# A nanobody interface with a YARHG domain

The target was a YARHG domain-containing protein from Bacillota, possibly a single domain of a longer chain. Its site was mostly helical, combining nonpolar and aromatic residues (M36, F67, Y71, I83, V84) with polar and charged ones (R32, D68, E72, K81, K87, N88, K91, E92). All structures and binding effects described here were computed, and experiments might show otherwise.

Target sequence: MTIEYVLPNSSNEEISESDLENLSEWEVRIARNEIMARHGRKFNDESLQEYFDNCSWYSGTVDPEEFDKDYENNLNELEKKNIVTIKNYEKEKGYN

Starting nanobody: QVQLVESGGGSVQAGGSLRLSCAASGRTIDLYDMAWFRQAPGKERENVAVILGLGGNTYYAESVKGRFTISRDNAKNTVYLQMNSLKPEDTAVYYCAAALPLDTTIGDPSSYAYWGQGTQVTVSS

Computed backbone of the complex, before any changes:
């Protein structure tokens, strides 16, 4: 509950490569997944679930499969774009 | 649930071209990360190409860069693999696969939840 957001504005502003360049591999992975976590998505990956369970802002209420079936409506357009931006960055860095 | 059906395989001489299609049903695939894998006899499945959902980037295995192009047509709910300058080492069963974008390790077969039955591509010298 003492953990802050890695990218606090990733739900309402467009993320760029410069926003990611100072983050570790793990922090970049958290930055991508916290977008879904803000909406209560649970995670199949135990390390992600444990991380977010320790965040005071997080309440896991939606199974990942249920969330992902309605992905288009569960996330706004900036969030969807930002997830793709971060995934591209992860791949180009060799993190993914 | 997503069902994937590949088509367009066949036999071709080296230097030739083929276009594989992967028709999806059950759900629209525009949000999904889509990939082509291939498996030659006695070898493990290997990633050939990926196209990320939501208009994301494409990625290719080094062995196919410049020769193969992955694309999608959301109106037809279909993914394509255009294969040019084919070589005998491209001979394999080609599989289409789909993953939800949120937990995917790009190009890792274990990340893909949905798989087609495969289509044979045979390239003769």
């Amino acid at each position: 509950m003492t953990i802050e957001y890695v990218l606090p504005n990733s739900s309402n502003e467009e993320i760029s490569e410069s926003d990611l360049e100072n983050l570790s591999e793990w922090e970049v992975r958290i930055a991508r997944n916290e977008i879904m976590a803000r909406h209560g998505r649970k995670f199949n990956d135990e390390s992600l679930q444990e991380y977010f369970d320790n965040c005071s802002w997080y309440s896991g209420t939606v199974d990942p499969e249920e969330f992902d079936k309605d992905y288009e409506n569960n996330l706004n357009e900036l969030e969807k774009k930002n997830i793709v931006t971060i995934k591209n960055y992860e791949k180009e860095k060799g993190y993914n | 649930q997503v069902q994937l059906v590949e088509s367009g395989g066949g036999s071709v001489q080296a230097g030739g071209s083929l276009r594989l299609s992967c028709a999806a049903s059950g759900r629209t695939i525009d949000l999904y990360d889509m990939a082509w894998f291939r498996q030659a006899p006695g070898k493990e499945r290997e990633n050939v190409a990926v196209i990320l959902g939501l208009g994301g980037n494409t990625y290719y295995a080094e062995s196919v860069k410049g020769r193969f192009t992955i694309s999608r047509d959301n109106a037809k709910n279909t993914v394509y693999l255009q294969m040019n300058s084919l070589k005998p080492e491209d001979t394999a069963v080609y599989y289409c696969a789909a993953a939800l974008p949120l937990d995917t390790t790009i190009g890792d077969p274990s990340s893909y939840a949905y798989w087609g039955q495969g289509t044979q591509v045979t390239v003769s010298s």

Residues are numbered sequentially along each chain, not by an antibody scheme. Every edit was made in the binder, on the best design so far, termed the baseline.

## The binder's loops and the target's helices

The first design changed D to L at position 33, and of the two, the baseline was the better predicted binder. Binder D33, in CDR1, had formed a salt bridge with target K87. Leucine cannot pair with a charge, and the variant could not be placed reliably on the target.

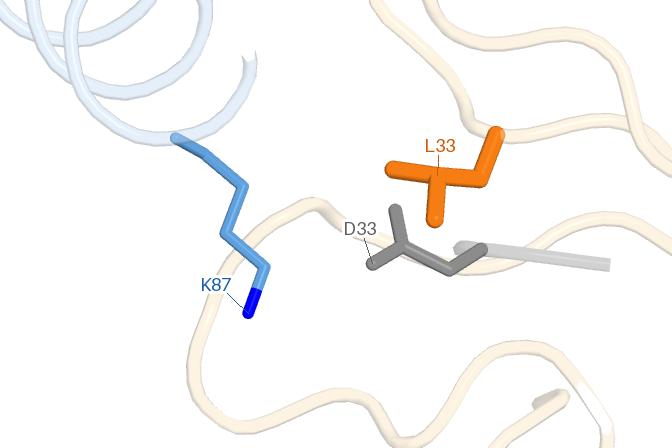
D to L at position 33 beside target K87, with the old side chain gray, the new one orange and target residues blue, as in all close-ups. In every panel, a dashed line is a polar contact in that particular model; a bond that most other predictions lack is treated as absent in the text.

Given R to Q at position 27, G to Q at 53, L to Q at 100 and T to S at 105, the binder was predicted to bind far worse. Binder R27 had hydrogen-bonded to the target's K69 backbone and L100 had packed against target D68, while G53 and T105 only grazed target V84 and N96. No dependable complex emerged, and the loss could not be assigned to any one edit.

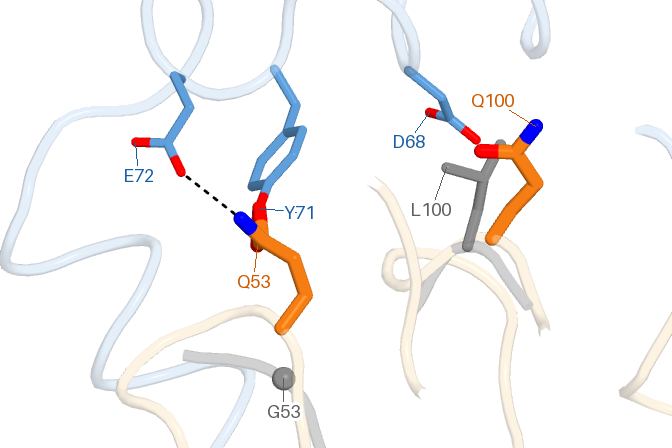
L to Q at position 100 and G to Q at 53, with target D68, Y71 and E72.

## CDR2 and the face around target V84 and N88

Y to M at position 59 was evaluated, and the prediction was unfavorable. The tyrosine had hydrogen-bonded to target N88 and rested against K91. Methionine lacks both its hydroxyl and its ring, which may have mattered in this baseline, although the variant's placement was too uncertain to tell.

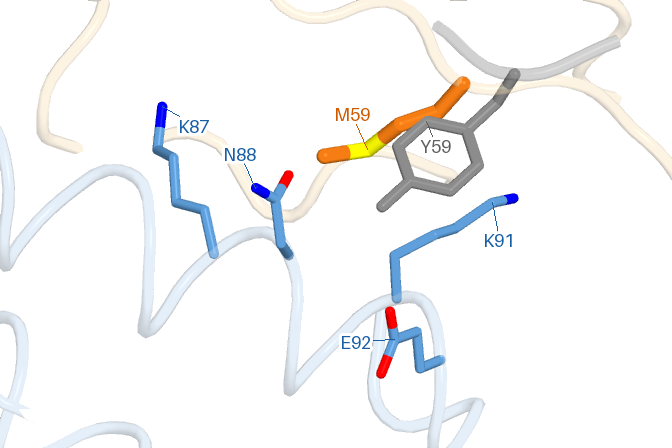
Y to M at position 59, with target K87, N88, K91 and E92.

G to L at position 53 was expected to lower affinity. The glycine had lain at the edge of contact with target V84. Leucine would be a natural chemical partner for valine, but the modelled complex was unreliable, perhaps because a long side chain had too little room.

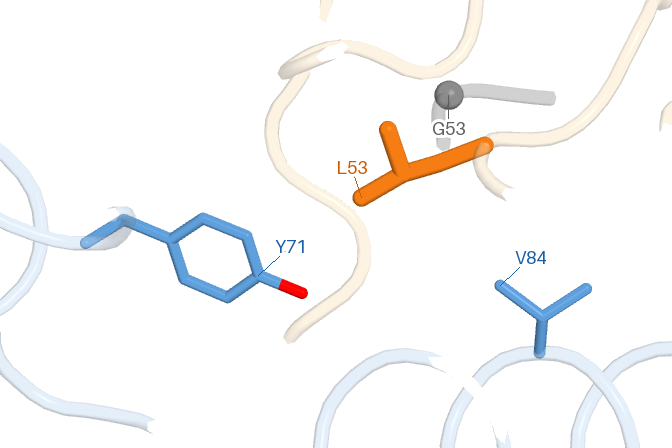
G to L at position 53, with target Y71 and V84.

With L to D at position 52, predicted affinity fell. The leucine had packed against target K87 and N88, and the variant found no convincing binding position. Despite the nearby lysine, an acid was apparently a poor substitute for nonpolar packing.

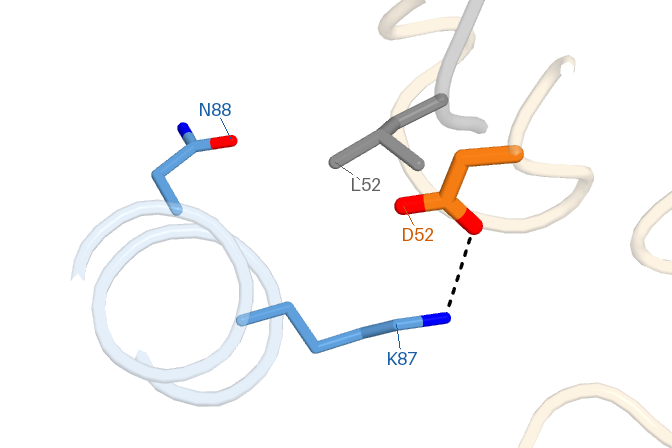
L to D at position 52, with target K87 and N88.

Between the baseline and a design with L to F at position 52, the prediction favored the baseline. Phenylalanine kept the nonpolar character, yet its complex was also uncertain. Together, the two substitutions suggested that the surface of target K87 and N88 suited leucine's size and shape as well as its hydrophobicity.

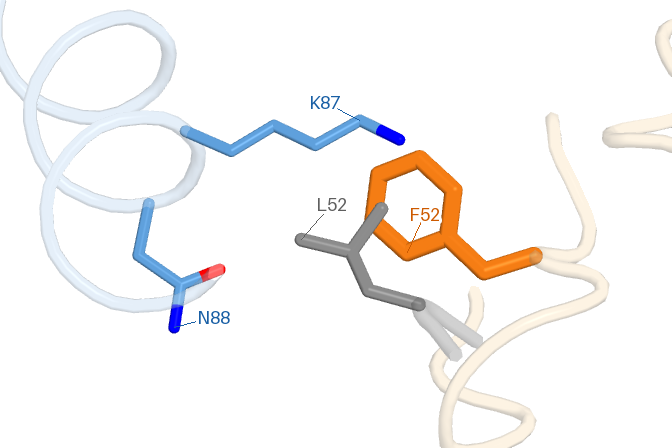
L to F at position 52, with target K87 and N88.

Given G to P at position 53, the binder was predicted to bind better, and this design became the baseline. Proline packed against target V84, which glycine had scarcely reached. Elsewhere, binder L31 gained contact with target K80, while T104 and I106 loosened their hold on target N96. Proline's compact ring plausibly filled a space too small for leucine, and may also have stiffened the loop.

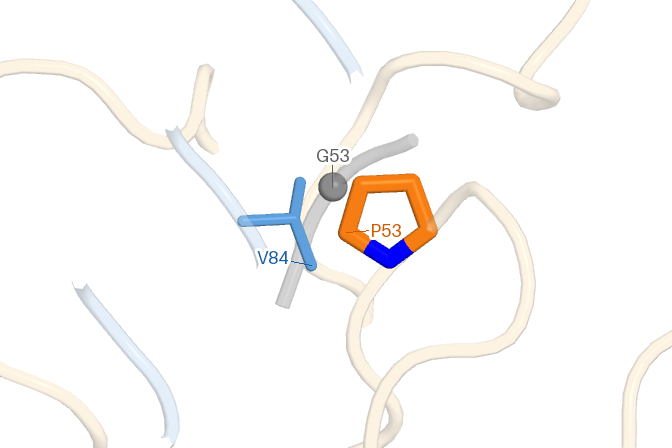
G to P at position 53, with target V84.

## CDR3 and the surface between target R32 and Y71

L to Y at position 102 was judged unfavorable for predicted binding. The leucine had packed against target M36, D68 and Y71, with a backbone hydrogen bond to target R32. Tyrosine kept all of these, reached R41 and I83, and hydrogen-bonded to D68. The contacts therefore did not explain the decline, a reminder that touching more of the target need not improve a design.

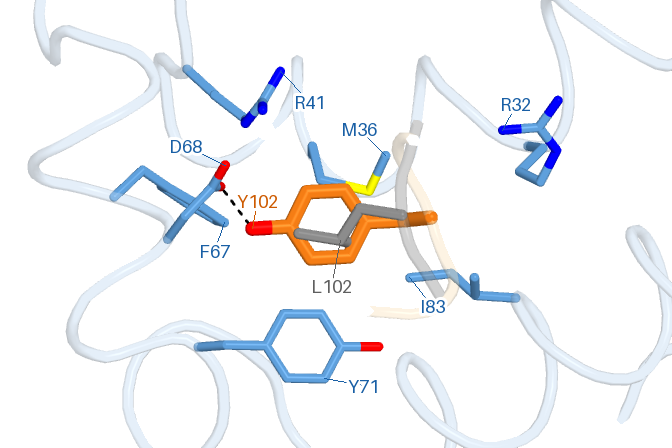
L to Y at position 102, with target R32, M36, R41, F67, D68, Y71 and I83.

D to S at position 103 was expected to raise affinity, and it was carried forward. The aspartate's salt bridge with target R41 gave way to a backbone hydrogen bond with target K87, and the binder shifted on the site. Binder L31 moved from target Y71 and E72 to K81 and V84, R27 settled against target E72, and L54 left target K80. Giving up the salt bridge may have freed the binder to sit more favorably overall.

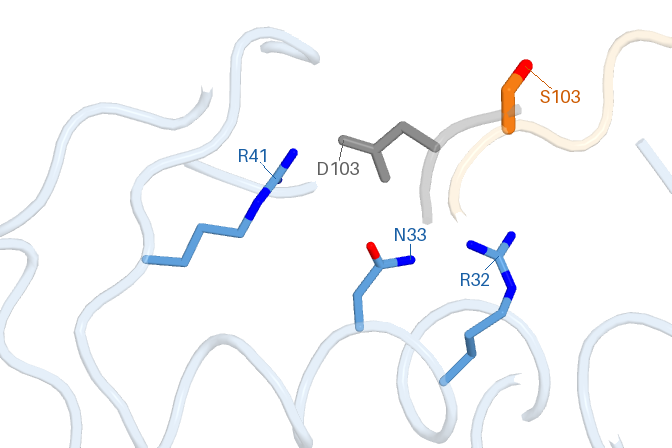
D to S at position 103, with target R32, N33 and R41.

## The flanks of the site, at target Y71 and K91

The binder next received Y to L at position 32, N to F at 57, Y to T at 59 and L to G at 100, and its predicted affinity rose, making this the baseline. Binder N57 and Y59 had by then been only marginally engaged. F57 packed against target K91 and E92 and made a backbone hydrogen bond to N88, whereas T59 had no consistent contact. Binder Y32 had hydrogen-bonded to target E72 and L100 had packed against D68 and Y71, but their replacements only brushed Y71.

Binder L52 regained its packing on target K87 and N88, and P101 its backbone bond to K87, while R27 and L31 lost some packing. An aromatic ring suits the aliphatic stems of lysine and glutamate, but the gain could be credited only to the edits as a set.

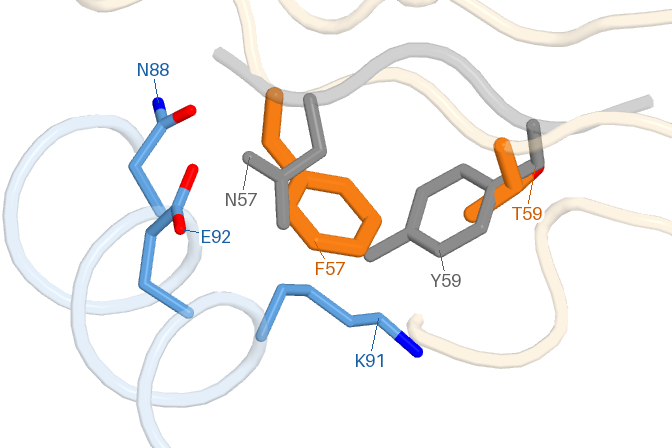
N to F at position 57 and Y to T at 59, with target N88, K91 and E92.

Against a design with L to G at position 32, L to G at 54, F to M at 57 and G to S at 100, the baseline was by far the better predicted binder. Binder L54 had packed against target K81 and V84, F57 had covered K91 and E92, and both had backbone bonds to N88. Positions 32 and 100 had only skimmed target Y71. The variant had no trustworthy placement; lost CDR2 packing was a plausible cause, though no edit was tested alone.

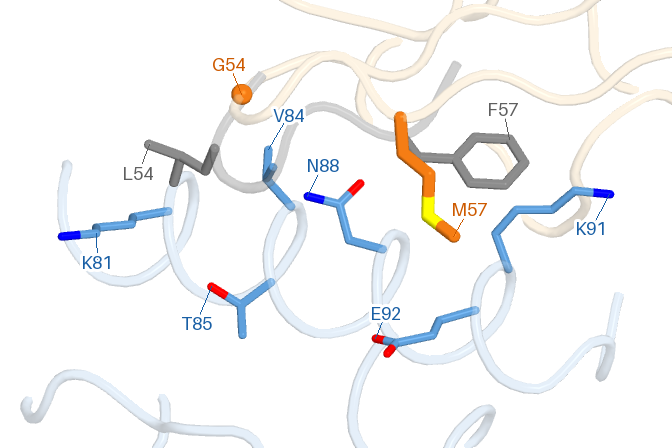
F to M at position 57 and L to G at 54, with target K81, V84, T85, N88, K91 and E92.

Given G to E at position 100, the binder was predicted to bind far worse. Glutamate packed against target Y71 more fully than glycine had, but brought a negative charge close to target E72. Repulsion probably outweighed the added packing. Among other rearrangements, binder L102 lost target F67 and gained M36.

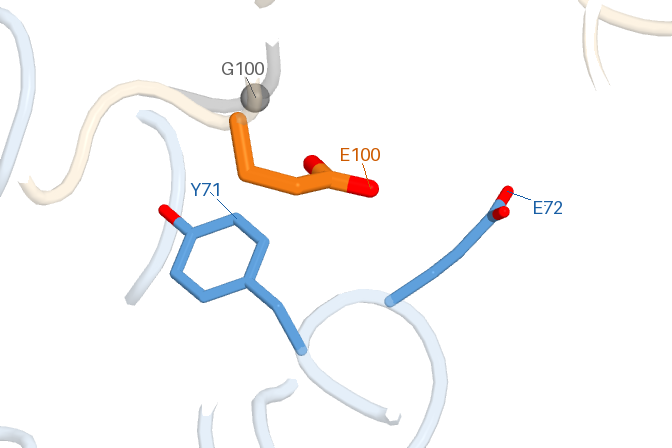
G to E at position 100, with target Y71 and E72.

L to I at position 102 was evaluated as roughly neutral for predicted binding, and the baseline was retained. Leucine had contacted target F67, D68, Y71 and I83; isoleucine kept the first two and exchanged the others for M36 and L75. This largely nonpolar patch seemed to accept either shape of a medium aliphatic side chain.

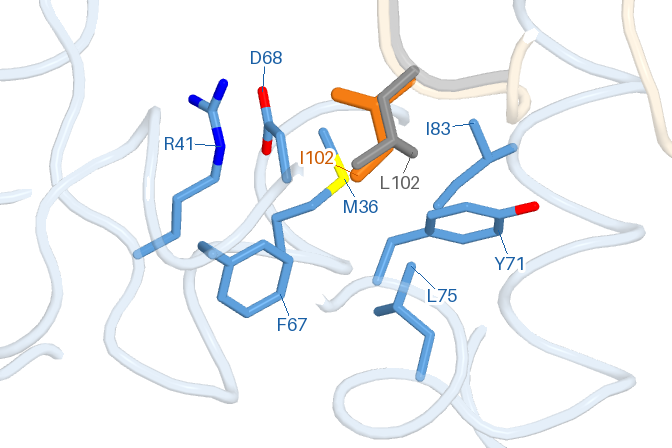
L to I at position 102, with target M36, R41, F67, D68, Y71, L75 and I83.

G to Q at position 100 was expected to lower affinity. Unlike glycine, glutamine packed against target Y71 and hydrogen-bonded to E72. However, the backbone bonds from binder F57 to target N88 and from P101 to K87 disappeared, as did the contact of L102 with F67. The decline was milder than with glutamate, suggesting that length was costly here and negative charge added to the cost.

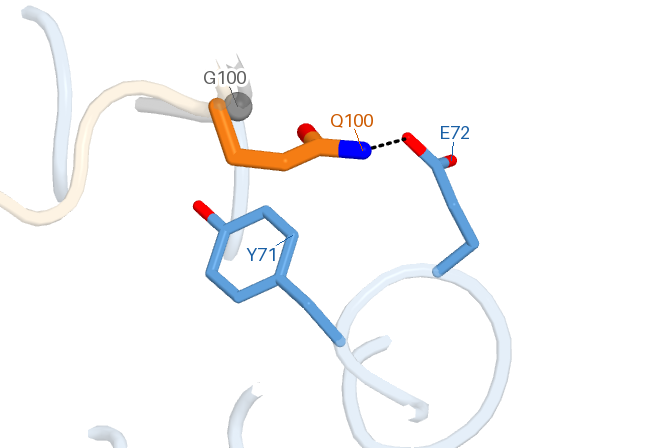
G to Q at position 100, with target Y71 and E72.

## The polar contacts around target K87

With D to E at position 33, predicted affinity fell steeply. The charge was unchanged, but the salt bridge to target K87 dwindled to glancing contact with K87 and K91. Binder L52 slid from K87 to K91, and F57 lost its backbone bond to target N88. Considered alongside the earlier leucine, this implied that the position needed both aspartate's charge and its short reach.

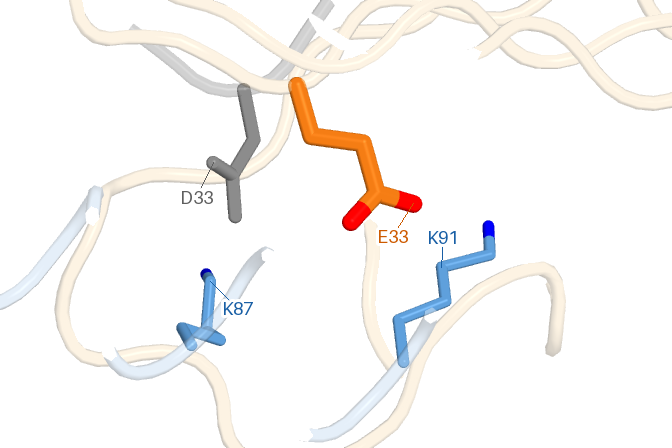
D to E at position 33, with target K87 and K91.

Of the baseline and a design with S to G at position 103, the baseline was much the better predicted binder. The backbone bond to target K87 survived, and binder D33 gained a salt bridge to K91. However, L52 left target K87, F57 lost its bond to N88, and P101 left V84. The local contact did not explain the result, although glycine's flexibility may have unsettled CDR3.

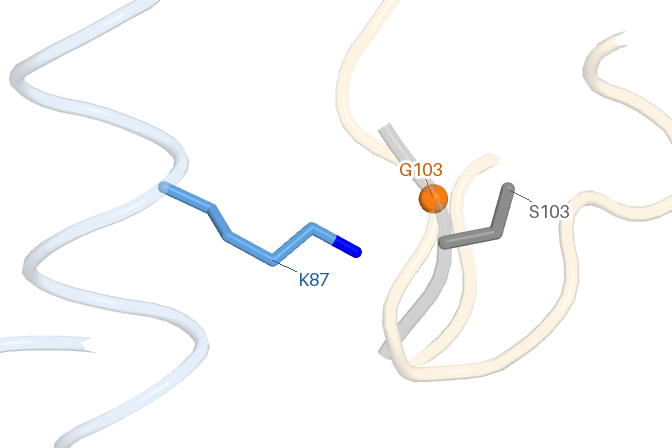
S to G at position 103, with target K87.

## The resulting interface

The best design carried Y to L at position 32, G to P at 53, N to F at 57, Y to T at 59, L to G at 100 and D to S at 103. It was predicted to bind far better than the starting nanobody, with a confidently modelled interface.

Final sequence: QVQLVESGGGSVQAGGSLRLSCAASGRTIDLLDMAWFRQAPGKERENVAVILPLGGFTTYAESVKGRFTISRDNAKNTVYLQMNSLKPEDTAVYYCAAAGPLSTTIGDPSSYAYWGQGTQVTVSS

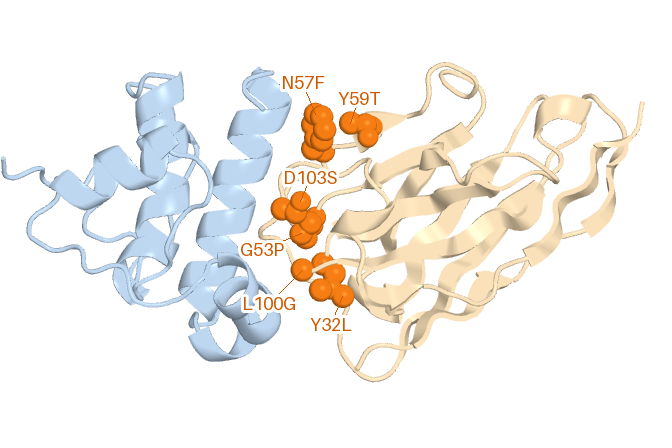
The final complex, with the target pale blue, the binder pale orange and side chains that differ from the start as orange spheres.

The predictions favored a binder organized around target V84, K87 and N88. K87 was best met by a short acid at binder position 33, leucine at 52, and backbone hydrogen bonds from P101 and S103, with serine preferred to aspartate or glycine. V84 suited a compact proline at 53, alongside L54 and P101, while the CDR2 backbone bonded to N88. On one flank, F57 and I106 covered target K91, although the phenylalanine was never tested alone. On the other, binder R27 paired with target E72, and the patch around F67 favored leucine or isoleucine at 102.

The predictions disfavored a long side chain at 53, an acid or aromatic ring at 52, and tyrosine at 102. At position 100 they preferred glycine to long polar residues, especially an acid near target E72. Added contacts were no guarantee of improvement, and late edits that disturbed the central packing and backbone bonds were consistently predicted to weaken binding.